Scientist: The starting design is a 69-residue minibinder against a phage tail assembly protein from Bacteroides.

Target: MNKVILYGKEYPNRVTMGAMIDFKRETGKDVNEIGADMELLTMFMFCCVRSACRADEVTFDLGFERFADGIDLSEFNRFQESMATGGEDGSKKKGQERKL

Starting binder: LFEYLRSFPANSLKTQTLRASHMIRLALLRDEAREIRRNGGSEAALRAVARKVDQTLREYREEYRRLVQ

How does it sit?

Colleague: All structures and binding outcomes here are computed, not measured. The binder's second helix makes most of the contacts. Its Thr17, Ala20 and Ile24 lie against a hydrophobic target surface that includes Leu41, Phe44, Phe76, Phe79 and Met83. Its Arg19, Ser21, Arg25 and Arg30 add hydrogen bonds. From the first helix, Phe2 rests on target Ala84 and Arg6 forms a salt bridge with target Glu81. Each mutant is compared with the template, the best design so far.

Scientist: Could Lys14→Trp, Ala27→Tyr and Arg30→Asn weaken the interaction with the target?

Colleague: Yes, they likely weaken it. Trp14 reaches target Met38, and Tyr27 adds target Val15 and Gly86 to the existing Met83 contact. But Arg30's hydrogen bonds to the target backbone at Met83 and Ala84 give way to one from Asn30 to Gly87. That exchange may outweigh the added packing, though the substitutions can't be judged separately.

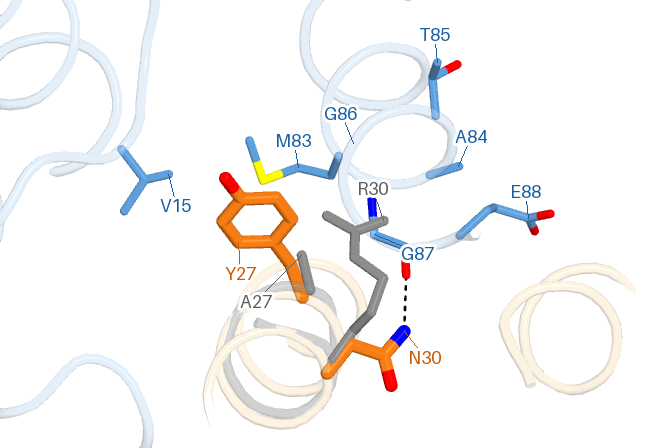
Ala27→Tyr and Arg30→Asn near target Val15 and Met83 through Glu88, with old side chains gray, new ones orange and target residues blue. Only one of the repeated predictions is pictured each time, with dashes for its possible hydrogen bonds; the text counts only contacts that most of the models share.

Scientist: Predict the outcome of Leu67→Asn, in the third helix, on complex formation.

Colleague: Complex formation is predicted to be disfavoured. Both residues only graze target Ala36, so the contacts don't explain it. Asparagine is polar and a poorer helix former, and may support the binder's fold less well.

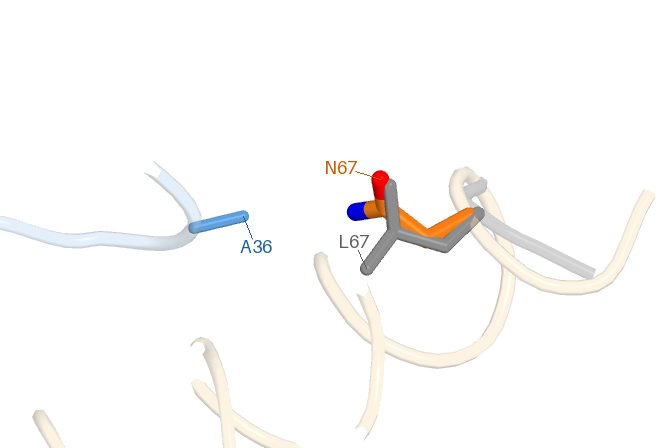
Leu67→Asn beside target Ala36, with the old binder laid onto the new pose.

Scientist: True or false: Gln55→Ala, Thr56→Val and Leu67→Ile would cost the binder some binding.

Colleague: False; predicted binding is retained. Positions 55 and 56, also in the third helix, stay clear of the target. Ile67 brushes target Ala36 as leucine does and keeps the position hydrophobic. The binder's Gln16 loses its contact with target Phe76, without evident cost.

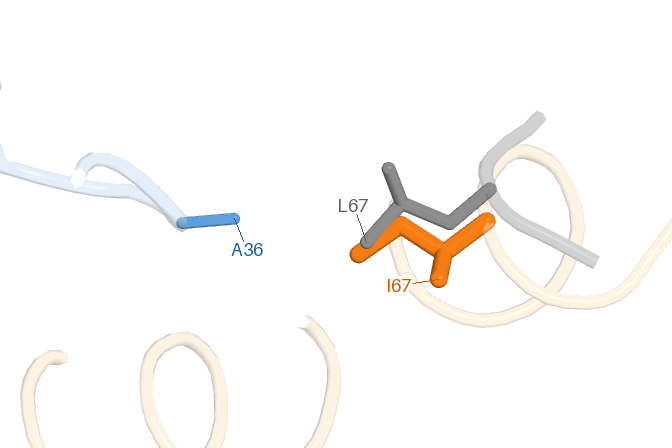
Leu67→Ile beside target Ala36.

Scientist: Does Ala50→Asp cost us anything in binding?

Colleague: No cost; binding is expected to hold. This third-helix position has no lasting target contact with either residue, which is presumably why the new charge matters little.

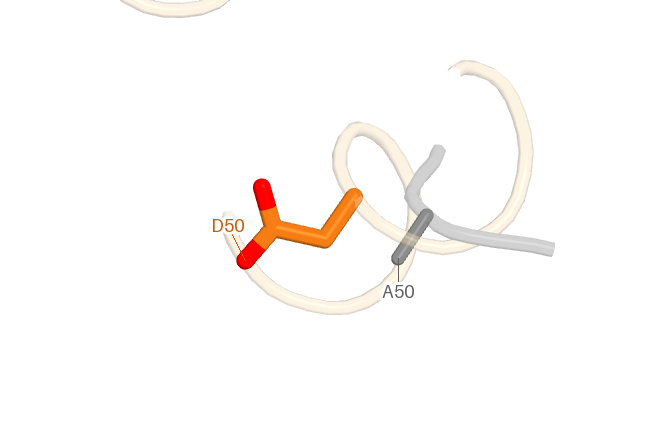
Ala50→Asp, with no target residue close enough to be drawn.

Scientist: Could Arg19→His, Arg25→Phe and Arg30→Ala weaken the interaction?

Colleague: Yes, very substantially in the prediction, which finds no reliable placement for the binder. In the template, Arg19 hydrogen-bonds to target Gln80, Arg25 to Asn32, and Arg30 to the backbone of Met83 and Ala84. Phenylalanine and alanine side chains can't donate such bonds, so the helix plausibly loses several anchors at once.

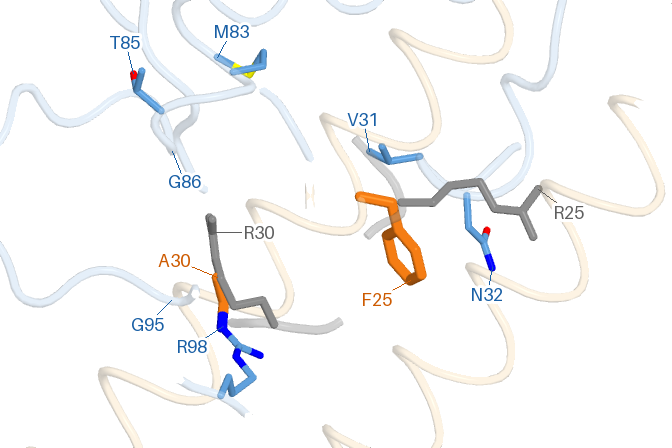
Arg25→Phe and Arg30→Ala, with target residues including Val31, Asn32, Met83 and Gly86.

Scientist: What do you predict for complex formation with Ala27→Phe alone?

Colleague: It should be essentially unaffected. The ring lies against target Val15 and Gly86, whereas alanine touches Met83. There seems to be room for bulk here, but trading one contact for others brings no clear gain.

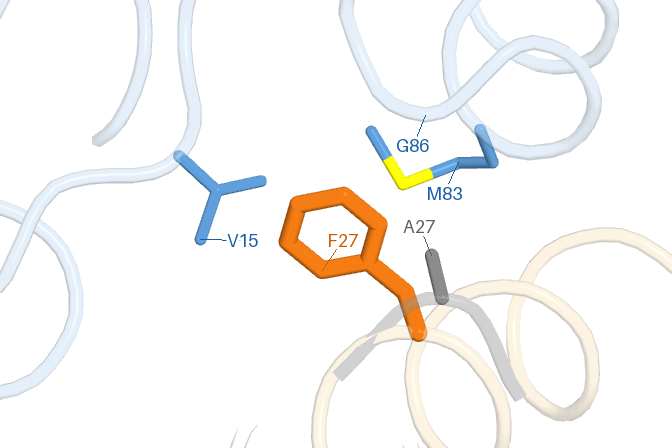
Ala27→Phe among target Val15, Met83 and Gly86.

Scientist: True or false: Lys14→Ala, His22→Tyr and Val68→Thr would cost some binding.

Colleague: False; the modelled binding stays about level. Position 14 only skims target Ala36 with either side chain, and positions 22 and 68 don't engage the target before or after, so there is little interface to disturb.

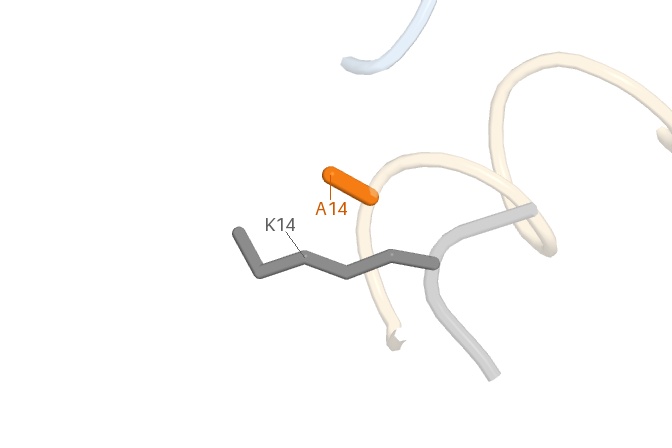
Lys14→Ala, with no target residue close enough to be drawn.

Scientist: Do Arg19→Trp, Ile24→Ala and Arg25→Tyr cost us anything?

Colleague: Yes, a great deal of predicted binding is lost, and no dependable pose emerges. Ile24 normally nestles against target Phe44, Phe79 and Met83, where alanine would probably leave a cavity. The arginines that bond to target Gln80 and Asn32 also become bulky aromatics. Any of these changes could contribute.

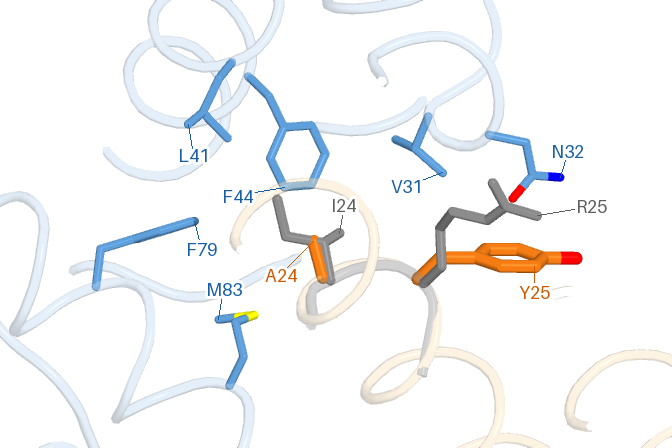
Ile24→Ala and Arg25→Tyr near target Val31, Asn32, Phe44, Phe79 and Met83, with the mutant laid onto the earlier design's pose.

Scientist: Could Ala27→Val weaken the interaction?

Colleague: Unlikely; it should stay similar. Valine keeps alanine's contact with target Met83, and the binder's Met23 now touches target Ala84. As with phenylalanine, a larger hydrophobic group seems tolerated but unrewarded.

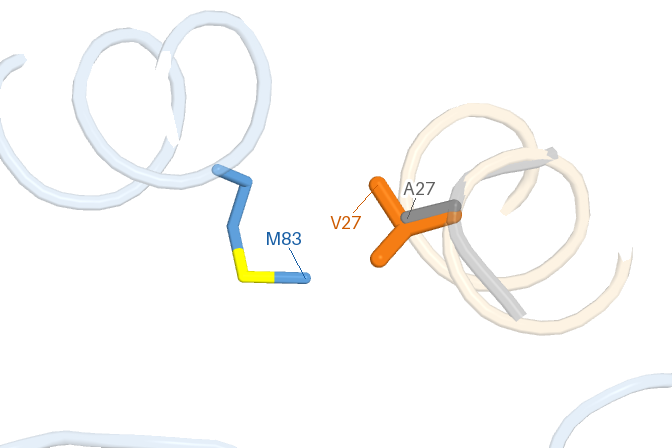
Ala27→Val beside target Met83, with the old binder laid onto the new pose.

Scientist: Predict the effect of Phe2→Tyr on complex formation.

Colleague: It is predicted to leave complex formation unaffected. Either ring rests on target Ala84, and the added hydroxyl gains no hydrogen bond to the target.

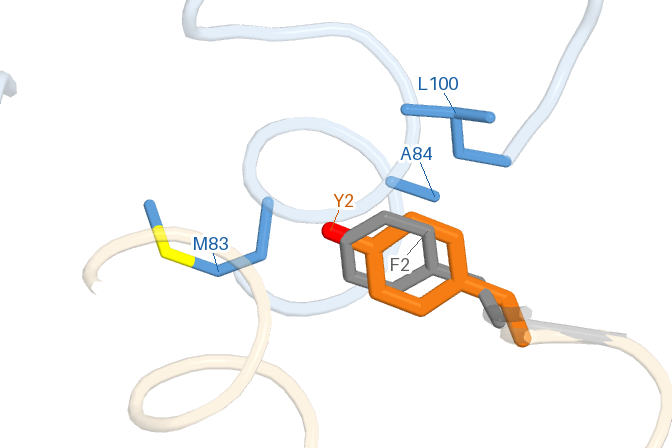
Phe2→Tyr near target Met83, Ala84 and Leu100.

Scientist: True or false: Phe2→Leu, Gln16→Glu and Arg19→Gln would cost some binding.

Colleague: True, binding is predicted to fall. The binder shifts, and its Arg6 loses the salt bridge to target Glu81. Leu2 still meets target Ala84, now joined by the binder's Met23. Glu16 exchanges contact with target Phe76 for a backbone hydrogen bond to Gln80, while Gln19 hardly reaches Gln80. A negative charge may suit the Phe76 surface poorly, but the shorter residue at 19 could equally be responsible.

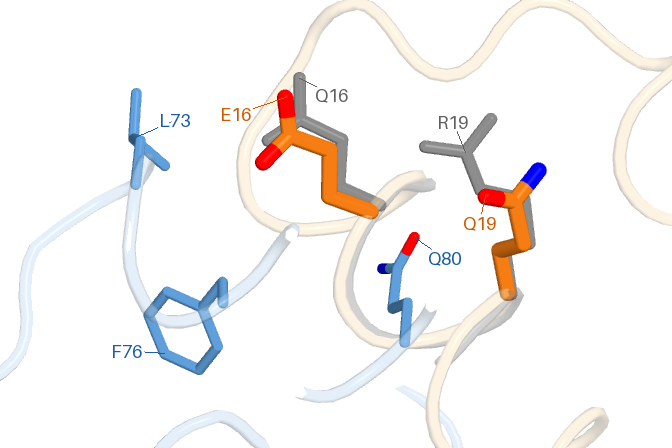
Gln16→Glu and Arg19→Gln near target Leu73, Phe76 and Gln80.

Scientist: Do Lys14→Pro, Gln16→Met and Ala50→Asp cost us anything?

Colleague: No, predicted binding improves, and this mutant becomes the template, with all three carried forward. Met16 lies against target Phe76, Pro14 still only grazes target Ala36, and the binder's Ala20 gains a backbone hydrogen bond to target Gln80. Methionine should suit an aromatic surface better than a polar amide does, and proline may stabilise the helix near its start. Asp50 remains away from the target and was neutral alone, so the other two are likelier causes, though neither is isolated.

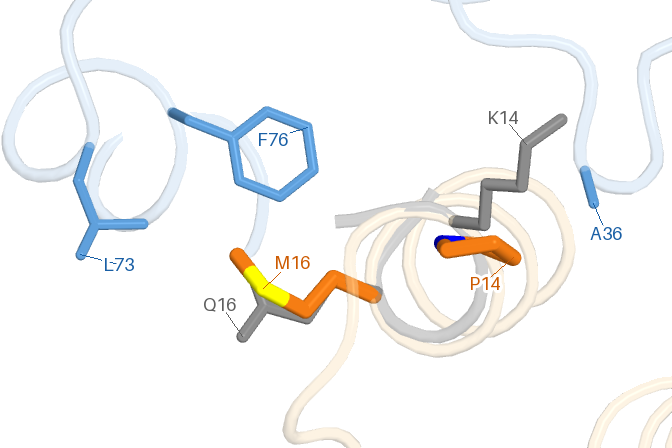
Gln16→Met and Lys14→Pro with target Ala36, Leu73 and Phe76.

Scientist: Could Arg25→Lys weaken the interaction?

Colleague: Yes, it likely does. Lysine keeps the charge and still lies against target Asn32, but loses the hydrogen bonds to that residue's side chain and backbone. This suggests that the site needs the reach and multiple donors of arginine's guanidinium group, beyond a positive charge.

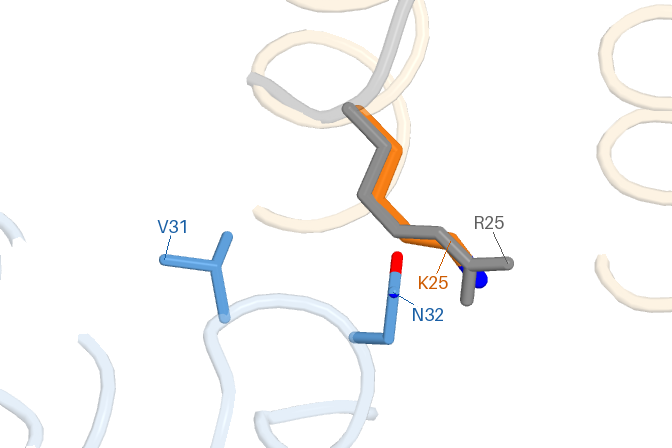
Arg25→Lys beside target Val31 and Asn32.

Scientist: Predict how Ala20→Lys, Ala27→Leu and Ala33→Glu affect complex formation.

Colleague: It is predicted to be strongly disfavoured, with no trustworthy arrangement of the two chains. Ala20 sits against target Leu41, Phe76 and Gln80, probably too tight and hydrophobic a spot for lysine. Ala27 touches target Met83 but has tolerated larger residues, and Ala33 touches target Leu100. Lys20 is the main suspect, though only by inference.

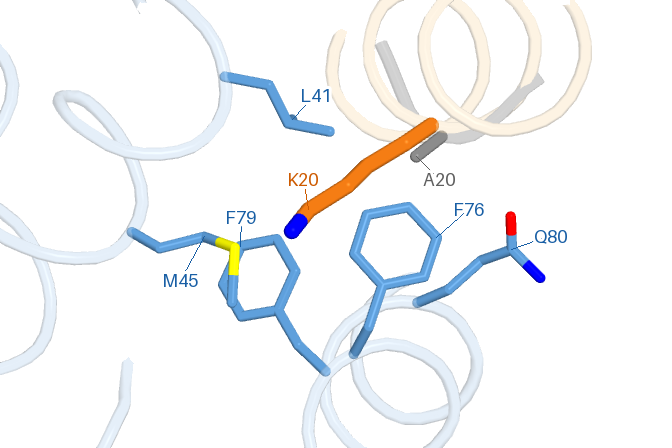
Ala20→Lys among target Leu41, Met45, Phe76, Phe79 and Gln80, with the mutant laid onto the earlier design's pose.

Scientist: True or false: Arg19→His, Arg25→Thr and Arg34→His would cost some binding.

Colleague: True, and the predicted loss is large. His19 keeps a hydrogen bond to target Gln80, but Thr25 only brushes target Val31 and Asn32, without arginine's bonds. His34 gives up a salt bridge to target Glu97, along with an unfavourable approach to Lys92. The binder's Ala20 loses its backbone bond to Gln80, and its Met23 moves from Gln80 to Ala84. Given the lysine result, position 25 probably accounts for part of the drop.

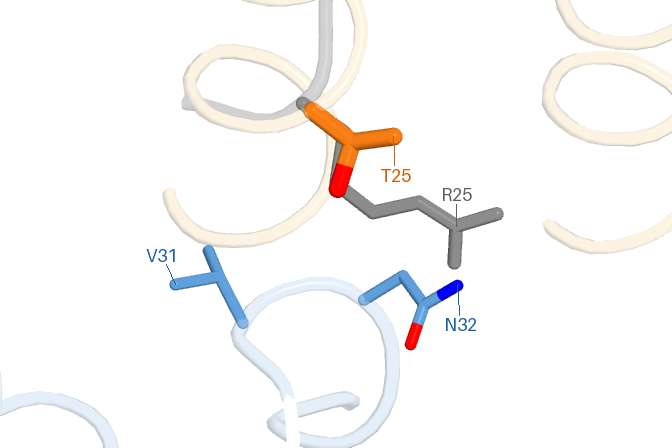
Arg25→Thr beside target Val31 and Asn32.

Scientist: Does Leu1→Met cost us anything?

Colleague: No, it is predicted to gain binding, so Met1 joins the template. Leucine, at the binder's N-terminus, touches target Leu100, while methionine makes no persistent target contact. The contacts don't account for this gain.

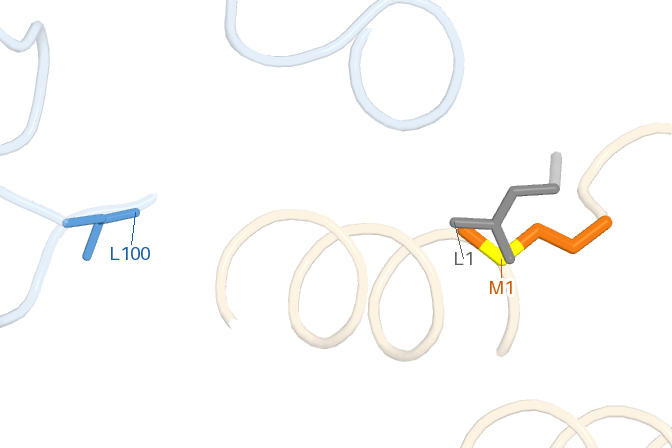
Leu1→Met with target Leu100.

Scientist: Could Thr17→Val weaken the interaction?

Colleague: Unlikely; it should stay about the same. Valine has nearly threonine's shape and meets the same target residues, Ala36, Asp37, Met38 and Leu41. The fit appears to matter more than the hydroxyl.

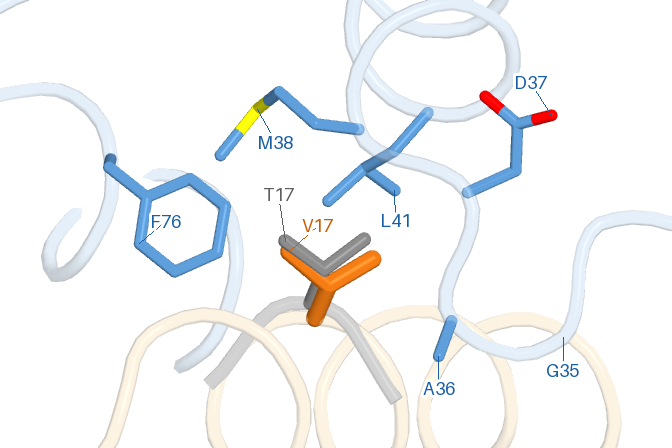
Thr17→Val among target Gly35, Ala36, Asp37, Met38, Leu41 and Phe76.

Scientist: Predict the outcome of Arg19→Phe, Arg38→Gln and Leu67→Arg on complex formation.

Colleague: It is predicted to be heavily disfavoured, and the binder's position becomes uncertain. Phenylalanine can't reproduce Arg19's hydrogen bond to target Gln80. Leu67, which in this template rests on target Ala36, becomes charged, while the binder's Arg38 has no regular target contact to lose. Positions 19 and 67 are both plausible causes.

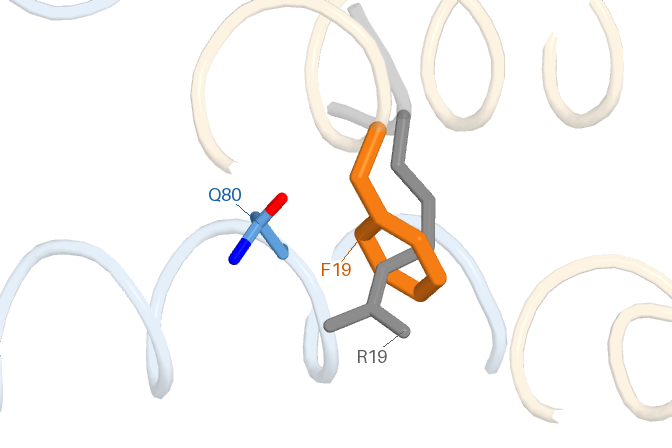
Arg19→Phe beside target Gln80.

Scientist: Which design is best overall?

Colleague: The template carrying Leu1→Met, Lys14→Pro, Gln16→Met and Ala50→Asp. It is predicted to bind far better than the starting design, with a confidently modelled interface in which Met16 touches both Leu73 and Phe76 of the target.

Final binder: MFEYLRSFPANSLPTMTLRASHMIRLALLRDEAREIRRNGGSEAALRAVDRKVDQTLREYREEYRRLVQ

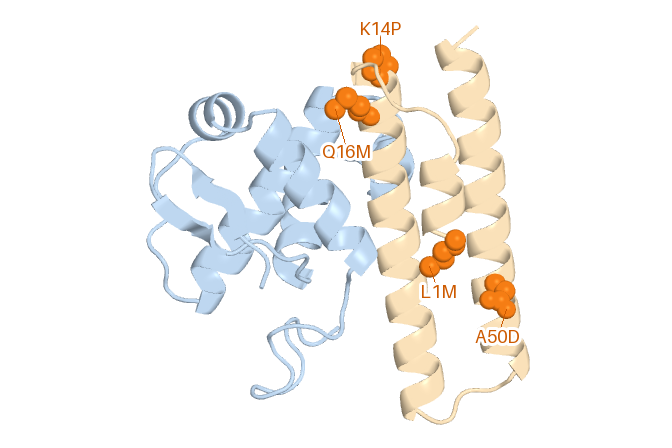
The whole final complex, with the target pale blue, the binder pale orange and the side chains that differ from the start shown as orange spheres.

Scientist: So what does this target want from a binder?

Colleague: The predictions favour a helix with a hydrophobic face held between hydrogen bonds. On that face, they favour methionine at binder position 16, threonine or valine at 17, a small residue at 20 against target Leu41 and Phe76, and isoleucine at 24 against target Phe44, Phe79 and Met83. The evidence for 16, 20 and 24 comes only from combined substitutions.

The clearest polar preference is Arg25 against target Asn32, where even lysine falls short. Arg19 against target Gln80 and Arg30 against the Met83 backbone also look worth keeping, since every mutant replacing them fares worse, though always with other changes. Position 2 accepts phenylalanine or tyrosine, 27 accepts alanine, valine or phenylalanine, and 67 does best with leucine or isoleucine. Met1 is favoured for reasons the contacts don't reveal.

The predictions argue against a bulky, charged residue at 20, shrinking Ile24, making 67 polar, and trading the hydrogen-bonding arginines for aromatic or shorter side chains.